Editing a minibinder against a nuclear transport factor 2 family protein

The target is a nuclear transport factor 2 family protein from Planctomycetota, or possibly one domain of it. Its site spans several helices and nearby loops, mixing hydrophobic and charged side chains.

Target sequence: MTTVEIEEFAEILIQHARDPAVCASDMLFKSRGPTGKRWRASALGGSPEAFAKAIVPDIVDRVMFYLLHAIDDGLLKLSFTASNGKTVDLATETDGLAGWYMGSEGWRASYAKERFVDDFADLK

The starting 74-residue minibinder: MSLEELVKKILEEQIDPFEPKVVKEIRKKAKEEFTEELFKKLRKILEDFIDENPKEASLAYAILFILEEVEVED

Computed backbone of the complex, before any changes:
């Protein structure tokens, strides 16, 4: 059983993070951008398993981006209590969760142990 | 207004790129004006913006993602 408040949270999560990421990811195979080009090249050059592995980081990072963006915009008003006992409001105590997640000096770059794609690799 | 001018305006004025009217305009111009050279130039503009404005990287990534959702033309 859930409260109206939990149902509001769930609706925002689905409508503003989950579904936009699915919709965007569905379009990427046909995209004229670098992600679409990489996906199509992988599909032509590899096994179905290799293709699936190639697209996973892009899809995951789009889900993460939309979720963090919803928090940044105040649609999901969330706080985090760290192991030191301090609580921070995620939307108001950073200068952008989504940007920090994606950025070259941000959290993917600092903490990820699994592969992710440099979104500007085609410029090199 | 060209797609390049629209992207620069969004960045300069901090316009919400996910506003439905804005998304529609970006997609329309992207389909009309697509060339490999233009889109590479746009990605360079976004990369430079992120390097110069790291606290506002979310804006540039939003535009990047919208541009990548344009359907492939054969």
């Amino acid at each position: 059983m859930t409260t109206v408040e939990i149902e509001e949270f769930a609706e925002i999560l689905i409508q503003h993070a989950r579904d936009p990421a699915v919709c965007a990811s569905d379009m990427l195979f046909k995209s004229r951008g670098p992600t679409g080009k990489r996906w199509r090249a992988s599909a032509l050059g590899g096994s179905p398993e290799a293709f699936a592995k190639a697209i996973v980081p892009d899809i995951v990072d789009r889900v993460m981006f939309y979720l963090l963006h919803a928090i940044d915009d105040g649609l999901l008003k969330l706080s985090f209590t760290a192991s030191n006992g301090k609580t921070v409001d995620l939307a108001t105590e950073t200068d952008g969760l989504a940007g920090w997640y994606m950025g070259s000096e941000g959290w993917r770059a600092s903490y990820a142990k699994e592969r992710f794609v440099d979104d500007f690799a085609d410029l090199k | 207004m060209s797609l390049e001018e629209l992207v620069k305006k969004i960045l300069e004025e901090q316009i919400d790129p996910f506003e439905p009217k804005v998304v529609k305009e970006i997609r329309k111009k992207a389909k009309e004006e697509f060339t490999e050279e233009l889109f590479k130039k746009l990605r360079k503009i976004l990369e430079d913006f992120i390097d110069e404005n790291p606290k506002e990287a979310s804006l540039a990534y939003a535009i990047l993602f919208i541009l990548e959702e344009v359907e492939v033309e054969d």

All structures and binding outcomes here are computed, not measured. Each design edits the template, meaning the best binder so far. Residues belong to the binder unless labelled as the target's.

Q: Phe34→Tyr + Lys40→Arg + Ala62→Gln would impair predicted recognition of the target. True?

A: Not true; predicted recognition improves, and this becomes the template. In helix 3, Arg40 keeps lysine's contact with target Leu123 and adds a salt bridge and hydrogen bond to target Asp122. Gln62, in helix 4, extends to target His69, while loop residue Tyr34 stays against target Arg32. The added contacts plausibly help, though no edit is tested alone.

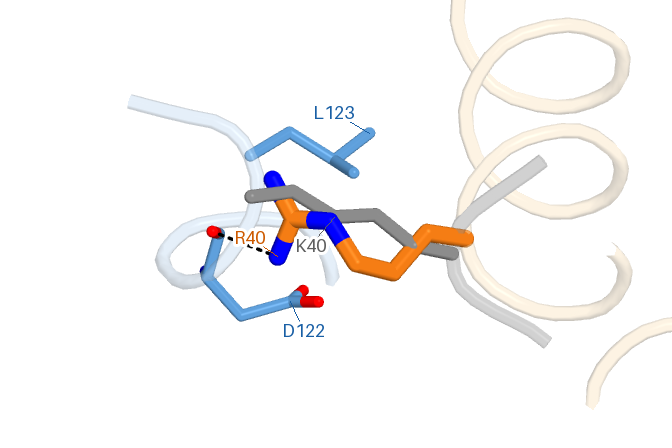
Lys40→Arg beside target Asp122 and Leu123, with the old side chain gray, the new one orange and target residues blue. Throughout, dashed lines are the polar contacts of just the one model drawn; the text follows the consensus of the predictions, so the two can differ.

Q: True or false: Ile50→Val + Phe65→Gln + Glu73→Tyr would cost some predicted binding.

A: True, a great deal, and no reliable pose emerges. In the template, Ile50 touches target Phe120, Phe65 lies against target Arg62 and Phe65, and Glu73's backbone bonds to target Arg32. Shrinking one hydrophobic side chain and making another polar may undermine that packing.

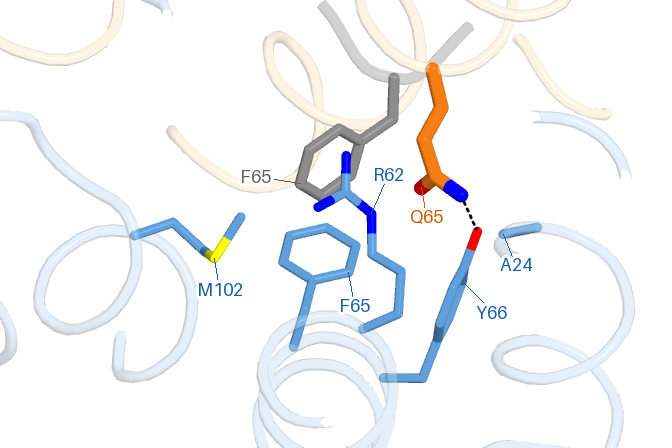
Phe65→Gln with target Arg62, Phe65 and Met102.

Q: How does Arg43→Asn + Glu47→Gln + Glu69→Ile affect binding?

A: Predicted binding is severely impaired, and the binder's placement is uncertain. The old residues form salt bridges with target Asp122, Lys124 and Arg62, respectively. Neutral replacements cannot, which may contribute.

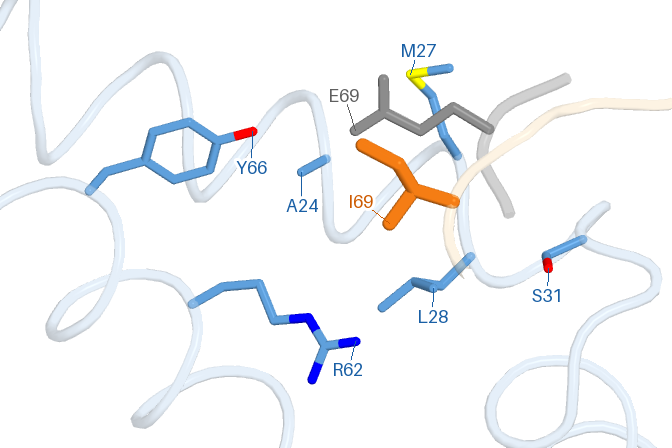
Glu69→Ile with target Met27, Arg62 and Tyr66.

Q: Does Phe18→His + Ser58→Gln + Glu68→Gln give stronger binding than the template?

A: No, modelled binding weakens sharply. Loop residue Phe18 nestles against target Phe65, Tyr66 and His69, whereas histidine only grazes the last. In helix 4, Gln68 loses glutamate's hydrogen bonds to target Ser31 and Thr35, and the salt bridge to target Arg62 becomes a hydrogen bond. Gln58's new bond to target Asp72 apparently cannot compensate.

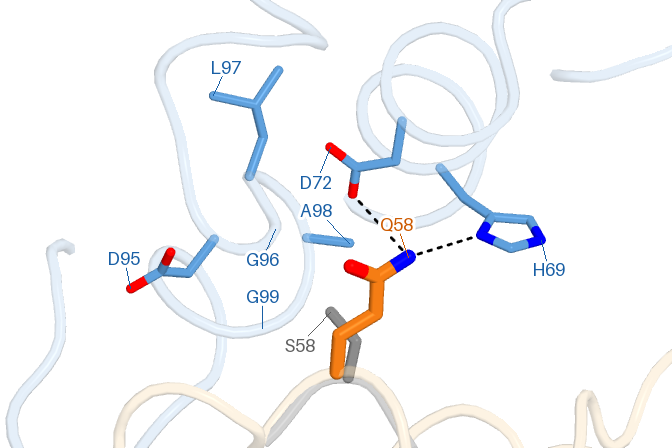
Ser58→Gln with target Asp72, Ala98 and Gly99.

Q: Is Glu47→His + Phe65→Met + Glu68→Lys + Glu69→Gly predicted to make the better binder?

A: No, it is predicted far worse, with no dependable pose. Glu68 and Glu69 both pair with target Arg62 in the template. Lysine may repel that arginine, and glycine could loosen helix 4.

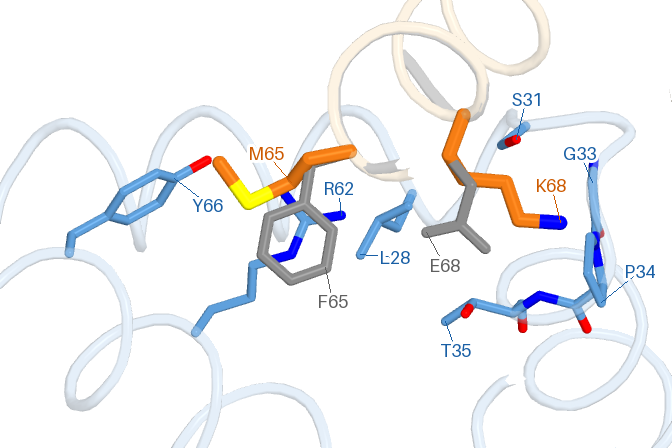
Glu68→Lys + Phe65→Met overlaid on the template's pose, near target Thr35, Arg62 and Tyr66.

Q: Phe18→Tyr + Glu36→Gln + Leu64→Tyr + Glu68→Leu would impair recognition. True?

A: True; predicted recognition falls steeply, leaving the new contacts unclear. Leucine cannot reproduce Glu68's side-chain bonds to target Thr35 and Arg62, nor glutamine Glu36's salt bridge to target Lys37. Tyr64 might also crowd target Phe120.

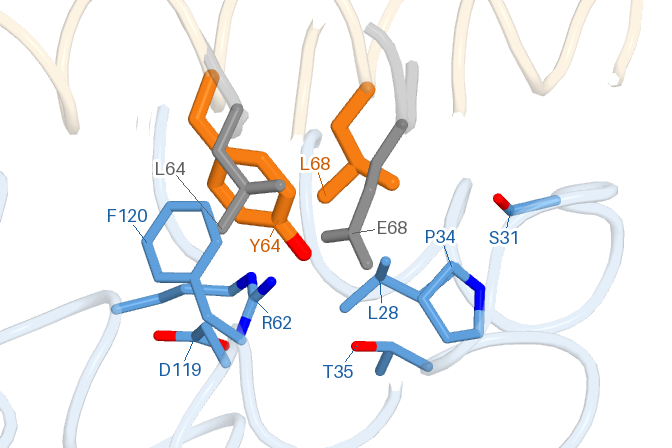
Glu68→Leu + Leu64→Tyr with target Thr35, Arg62 and Phe120.

Q: True or false: Glu47→Leu + Ser58→Ala + Leu64→Ala + Glu73→Asp would cost some binding.

A: False; the design gains predicted binding and becomes the template. Leu47 gives up a salt bridge to target Lys124 but still lies against target Phe120 and Leu123, hydrophobic neighbours that may suit it better. Ala58 trades a hydrogen bond to target Gly99 for contact with target Phe65. Ala64 still reaches target Phe120, while Asp73 has no steady partner.

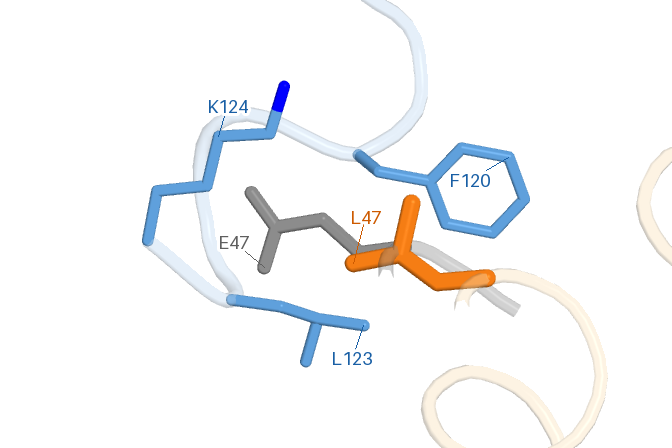
Glu47→Leu with target Phe120, Leu123 and Lys124.

Q: What is the binding outcome of Ile50→Tyr + Glu68→Lys + Glu69→Ser?

A: Greatly impaired predicted binding, without a trustworthy pose. The template's Glu68 hydrogen-bonds to target Ser31 and Thr35, and lysine's side chain cannot accept such bonds. Serine may also lose Glu69's contact with target Met27, and tyrosine may fit poorly beside target Phe120.

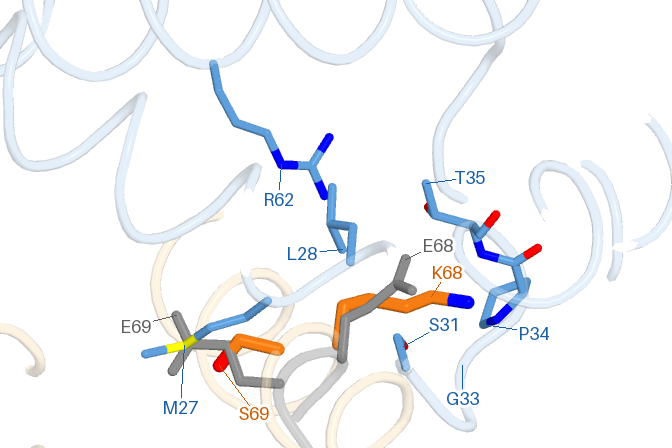
Glu68→Lys + Glu69→Ser overlaid on the template's pose, near target Met27, Thr35 and Arg62.

Q: Does Phe18→Leu + Lys44→Met + Gln62→Asn strengthen binding?

A: No, computed binding is much weaker. Leu18 loses hold of target Phe65, Tyr66 and His69, and Asn62 loses the hydrogen bond to target Tyr66. Both may simply be too short. Met44 preserves contact with target Leu123.

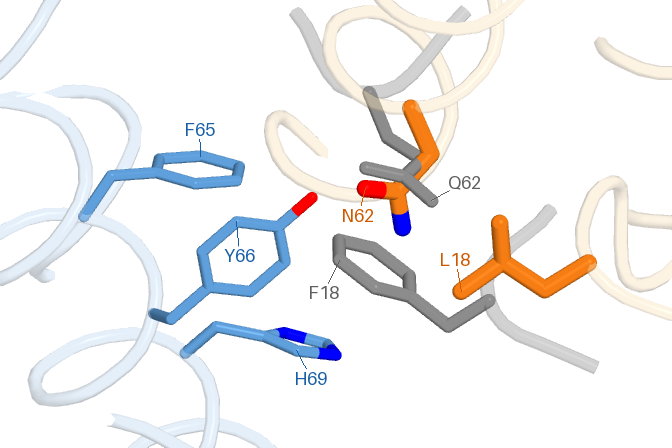
Phe18→Leu + Gln62→Asn with target Phe65, Tyr66 and His69.

Q: Is Tyr34→Trp + Arg40→Lys + Tyr61→Leu + Glu71→Asn predicted to bind better?

A: No, it is predicted much worse, and the contacts explain little. Trp34 and Lys40 keep their partners, Asn71 bonds to target Arg32, and Leu61 still touches target Phe65, Met102 and Phe120. Elsewhere, hydrogen bonds to target Tyr66 and Thr35 disappear, which might matter.

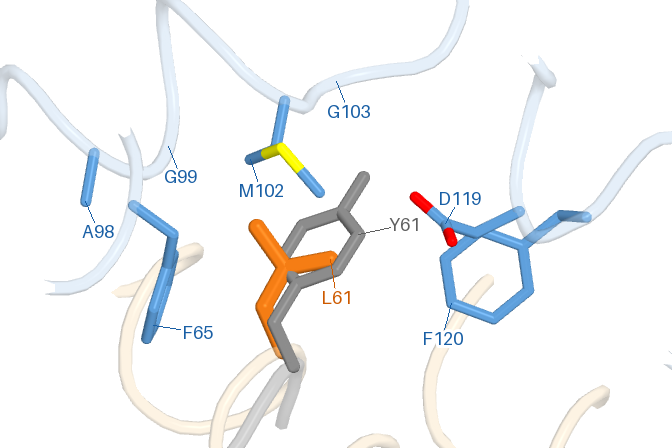
Tyr61→Leu with target Phe65, Met102 and Phe120.

Q: Leu46→Ala + Glu68→Asp + Val72→Leu would impair recognition. True?

A: Not true; recognition is predicted to improve, making this the template. Asp68 keeps the charge and the bonds to target Thr35, and its shorter side chain may be what permits a new backbone hydrogen bond with target Gly33. In the tail, Leu72 additionally reaches target Ser31 and Arg40, while Ala46 nearly lets go of target Phe120. The edits' separate effects are unknown.

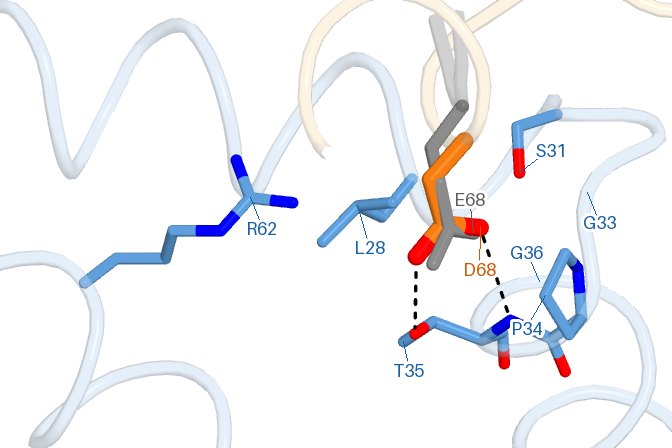
Glu68→Asp with target Ser31, Gly33 and Thr35.

Q: True or false: Leu47→Val + Lys55→Pro + Asp68→Glu would cost some binding.

A: True, much predicted binding is lost. Val47 and Pro55 keep their partners, but Glu68 lacks the backbone bond to target Gly33. Ile50 also leaves target Phe120, and Tyr61 loses its bond to target Met102. Since earlier templates carry Glu68, the other edits may share responsibility.

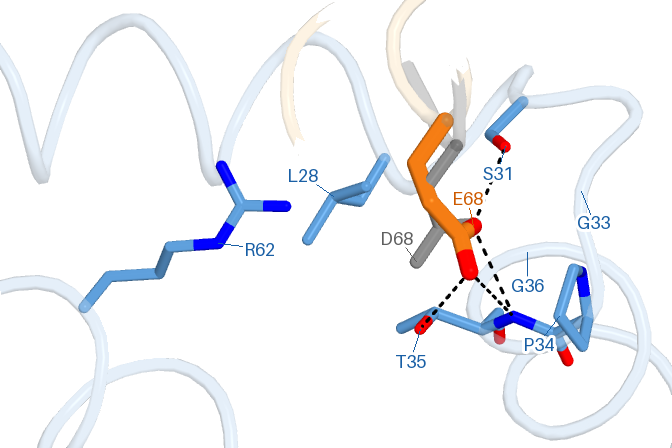
Asp68→Glu with target Ser31, Gly33 and Thr35.

Q: How does Glu56→Asp + Phe65→Met + Glu71→Pro affect binding?

A: Modelled binding is heavily impaired. Met65 gains target Tyr66 but loses the ring's contacts with target Met102 and Asp119, suggesting a flexible chain fills this space less well. Pro71's backbone bonds to target Arg32, Asp68's bond to target Gly33 goes, and position 56 still has no steady contact.

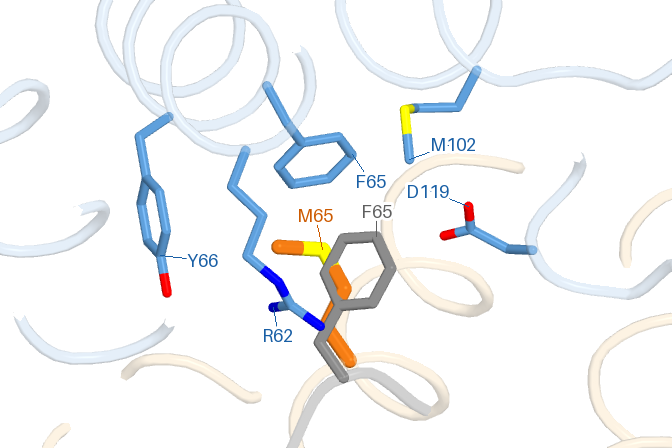
Phe65→Met with target Tyr66, Met102 and Asp119.

Q: Does Arg40→Lys + Lys55→Arg + Gln62→Phe + Glu69→Gln bring stronger binding?

A: No, predicted binding weakens greatly. Gln69 forfeits the salt bridge to target Arg62, while Lys40 and Phe62 drop hydrogen bonds to target Asp122 and Tyr66. These losses seem to outweigh Arg55's new salt bridge with target Asp95.

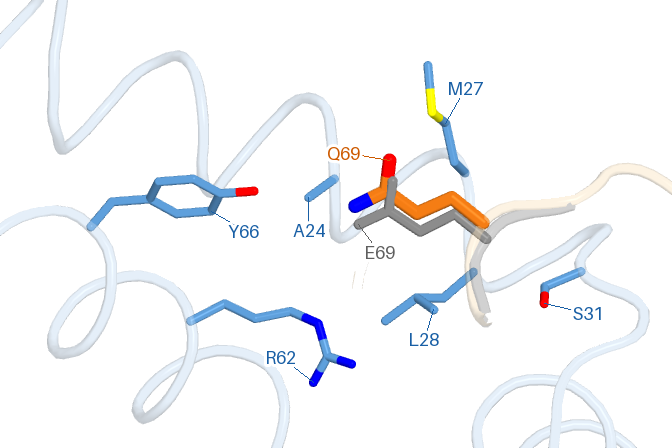
Glu69→Gln with target Ala24, Met27 and Arg62.

Q: Is Ala58→Asp + Tyr61→Leu + Phe65→Tyr + Glu69→Arg predicted to make the better binder?

A: No, it is predicted far worse, and its pose is unresolved. All four edits alter helix 4. Arginine may repel Glu69's partner, target Arg62, while aspartate puts a charge where alanine meets target Phe65.

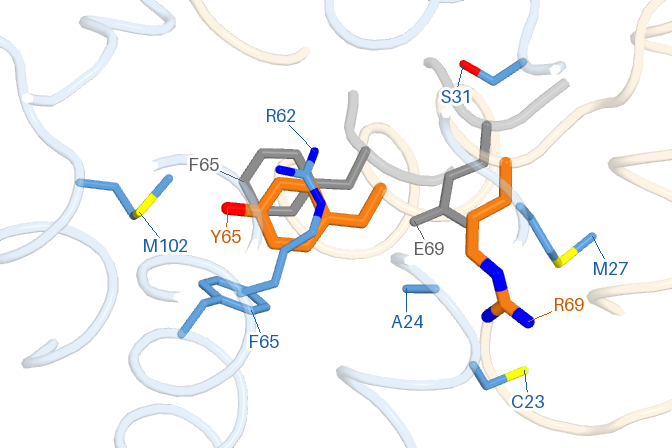
Glu69→Arg + Phe65→Tyr with target Met27, Arg62 and Phe65.

Q: Arg43→Ala + Leu47→Met + Ala58→Val + Glu69→Asp would impair recognition. True?

A: True, predicted recognition declines, and the binder shifts. Ala43 loses the salt bridge to target Asp122, and Asp69 pairs with target Lys30 instead of target Arg62. Met47 and Val58 find extra neighbours, but Phe18 leaves its aromatic patch, so the shift itself may be costly.

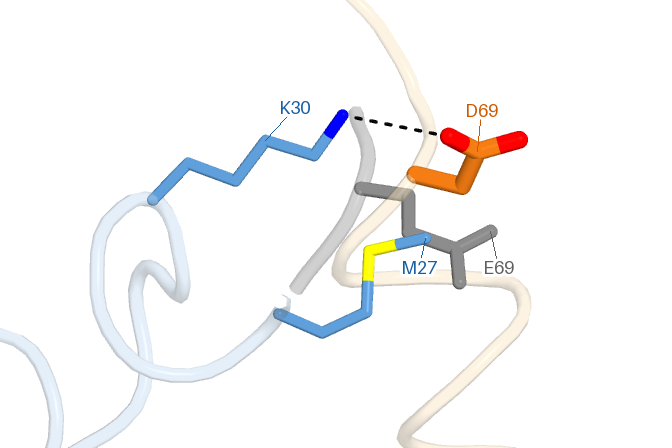
Glu69→Asp near target Met27 and Lys30, with the template overlaid on the new pose.

Q: True or false: Arg27→His + Leu47→Arg + Lys55→Gln + Tyr61→Lys would cost some binding.

A: True; the predicted loss is large, and the binder cannot be placed reliably. Arg27 and Lys55 originally touch target Met27 and Asp95. Leu47 and Tyr61 both cover target Phe120, where two positive charges are probably unwelcome.

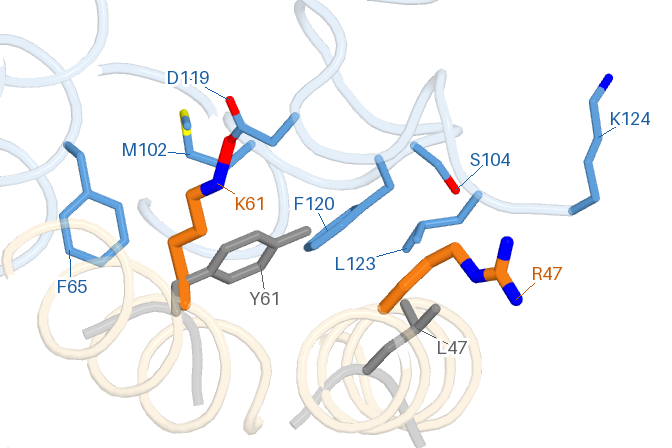
Tyr61→Lys + Leu47→Arg with target Met102, Phe120 and Leu123.

The best design, predicted to bind far better than the start, carries Phe34→Tyr + Lys40→Arg + Leu46→Ala + Glu47→Leu + Ser58→Ala + Ala62→Gln + Leu64→Ala + Glu68→Asp + Val72→Leu + Glu73→Asp.

Its sequence: MSLEELVKKILEEQIDPFEPKVVKEIRKKAKEEYTEELFRKLRKIALDFIDENPKEAALAYQIAFILDEVELDD

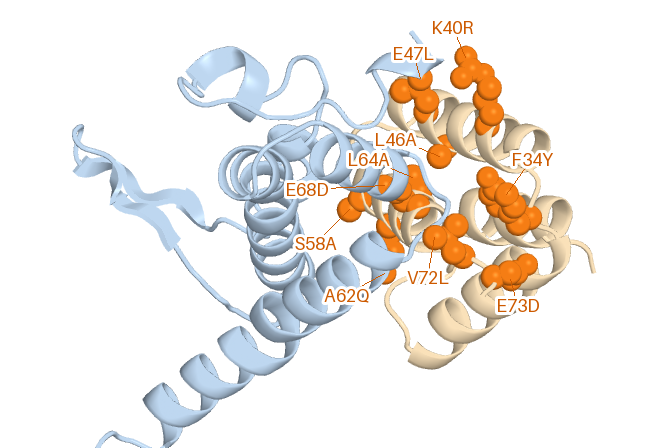
The final complex, with the target pale blue, the binder pale orange and side chains that differ from the start as orange spheres.

What does this target want? Because edits come in groups, each preference is an inference. The predictions favor aromatic rings at binder positions 18, 61 and 65 around target Phe65, with hydrophobic Leu47 and Ile50 against target Phe120. They also favor two acids in helix 4: Asp68 bonding to target Thr35, and Glu69 reaching target Arg62. Arg40 and Arg43 engage target Asp122, Gln62 bonds to target Tyr66, and Leu72 lies along target Lys30 to Arg32. Alanine suffices at positions 46, 58 and 64.

The predictions disfavor neutral or positive residues at 68 and 69, replacing those three aromatic side chains, and adding charge against the target's hydrophobic patches.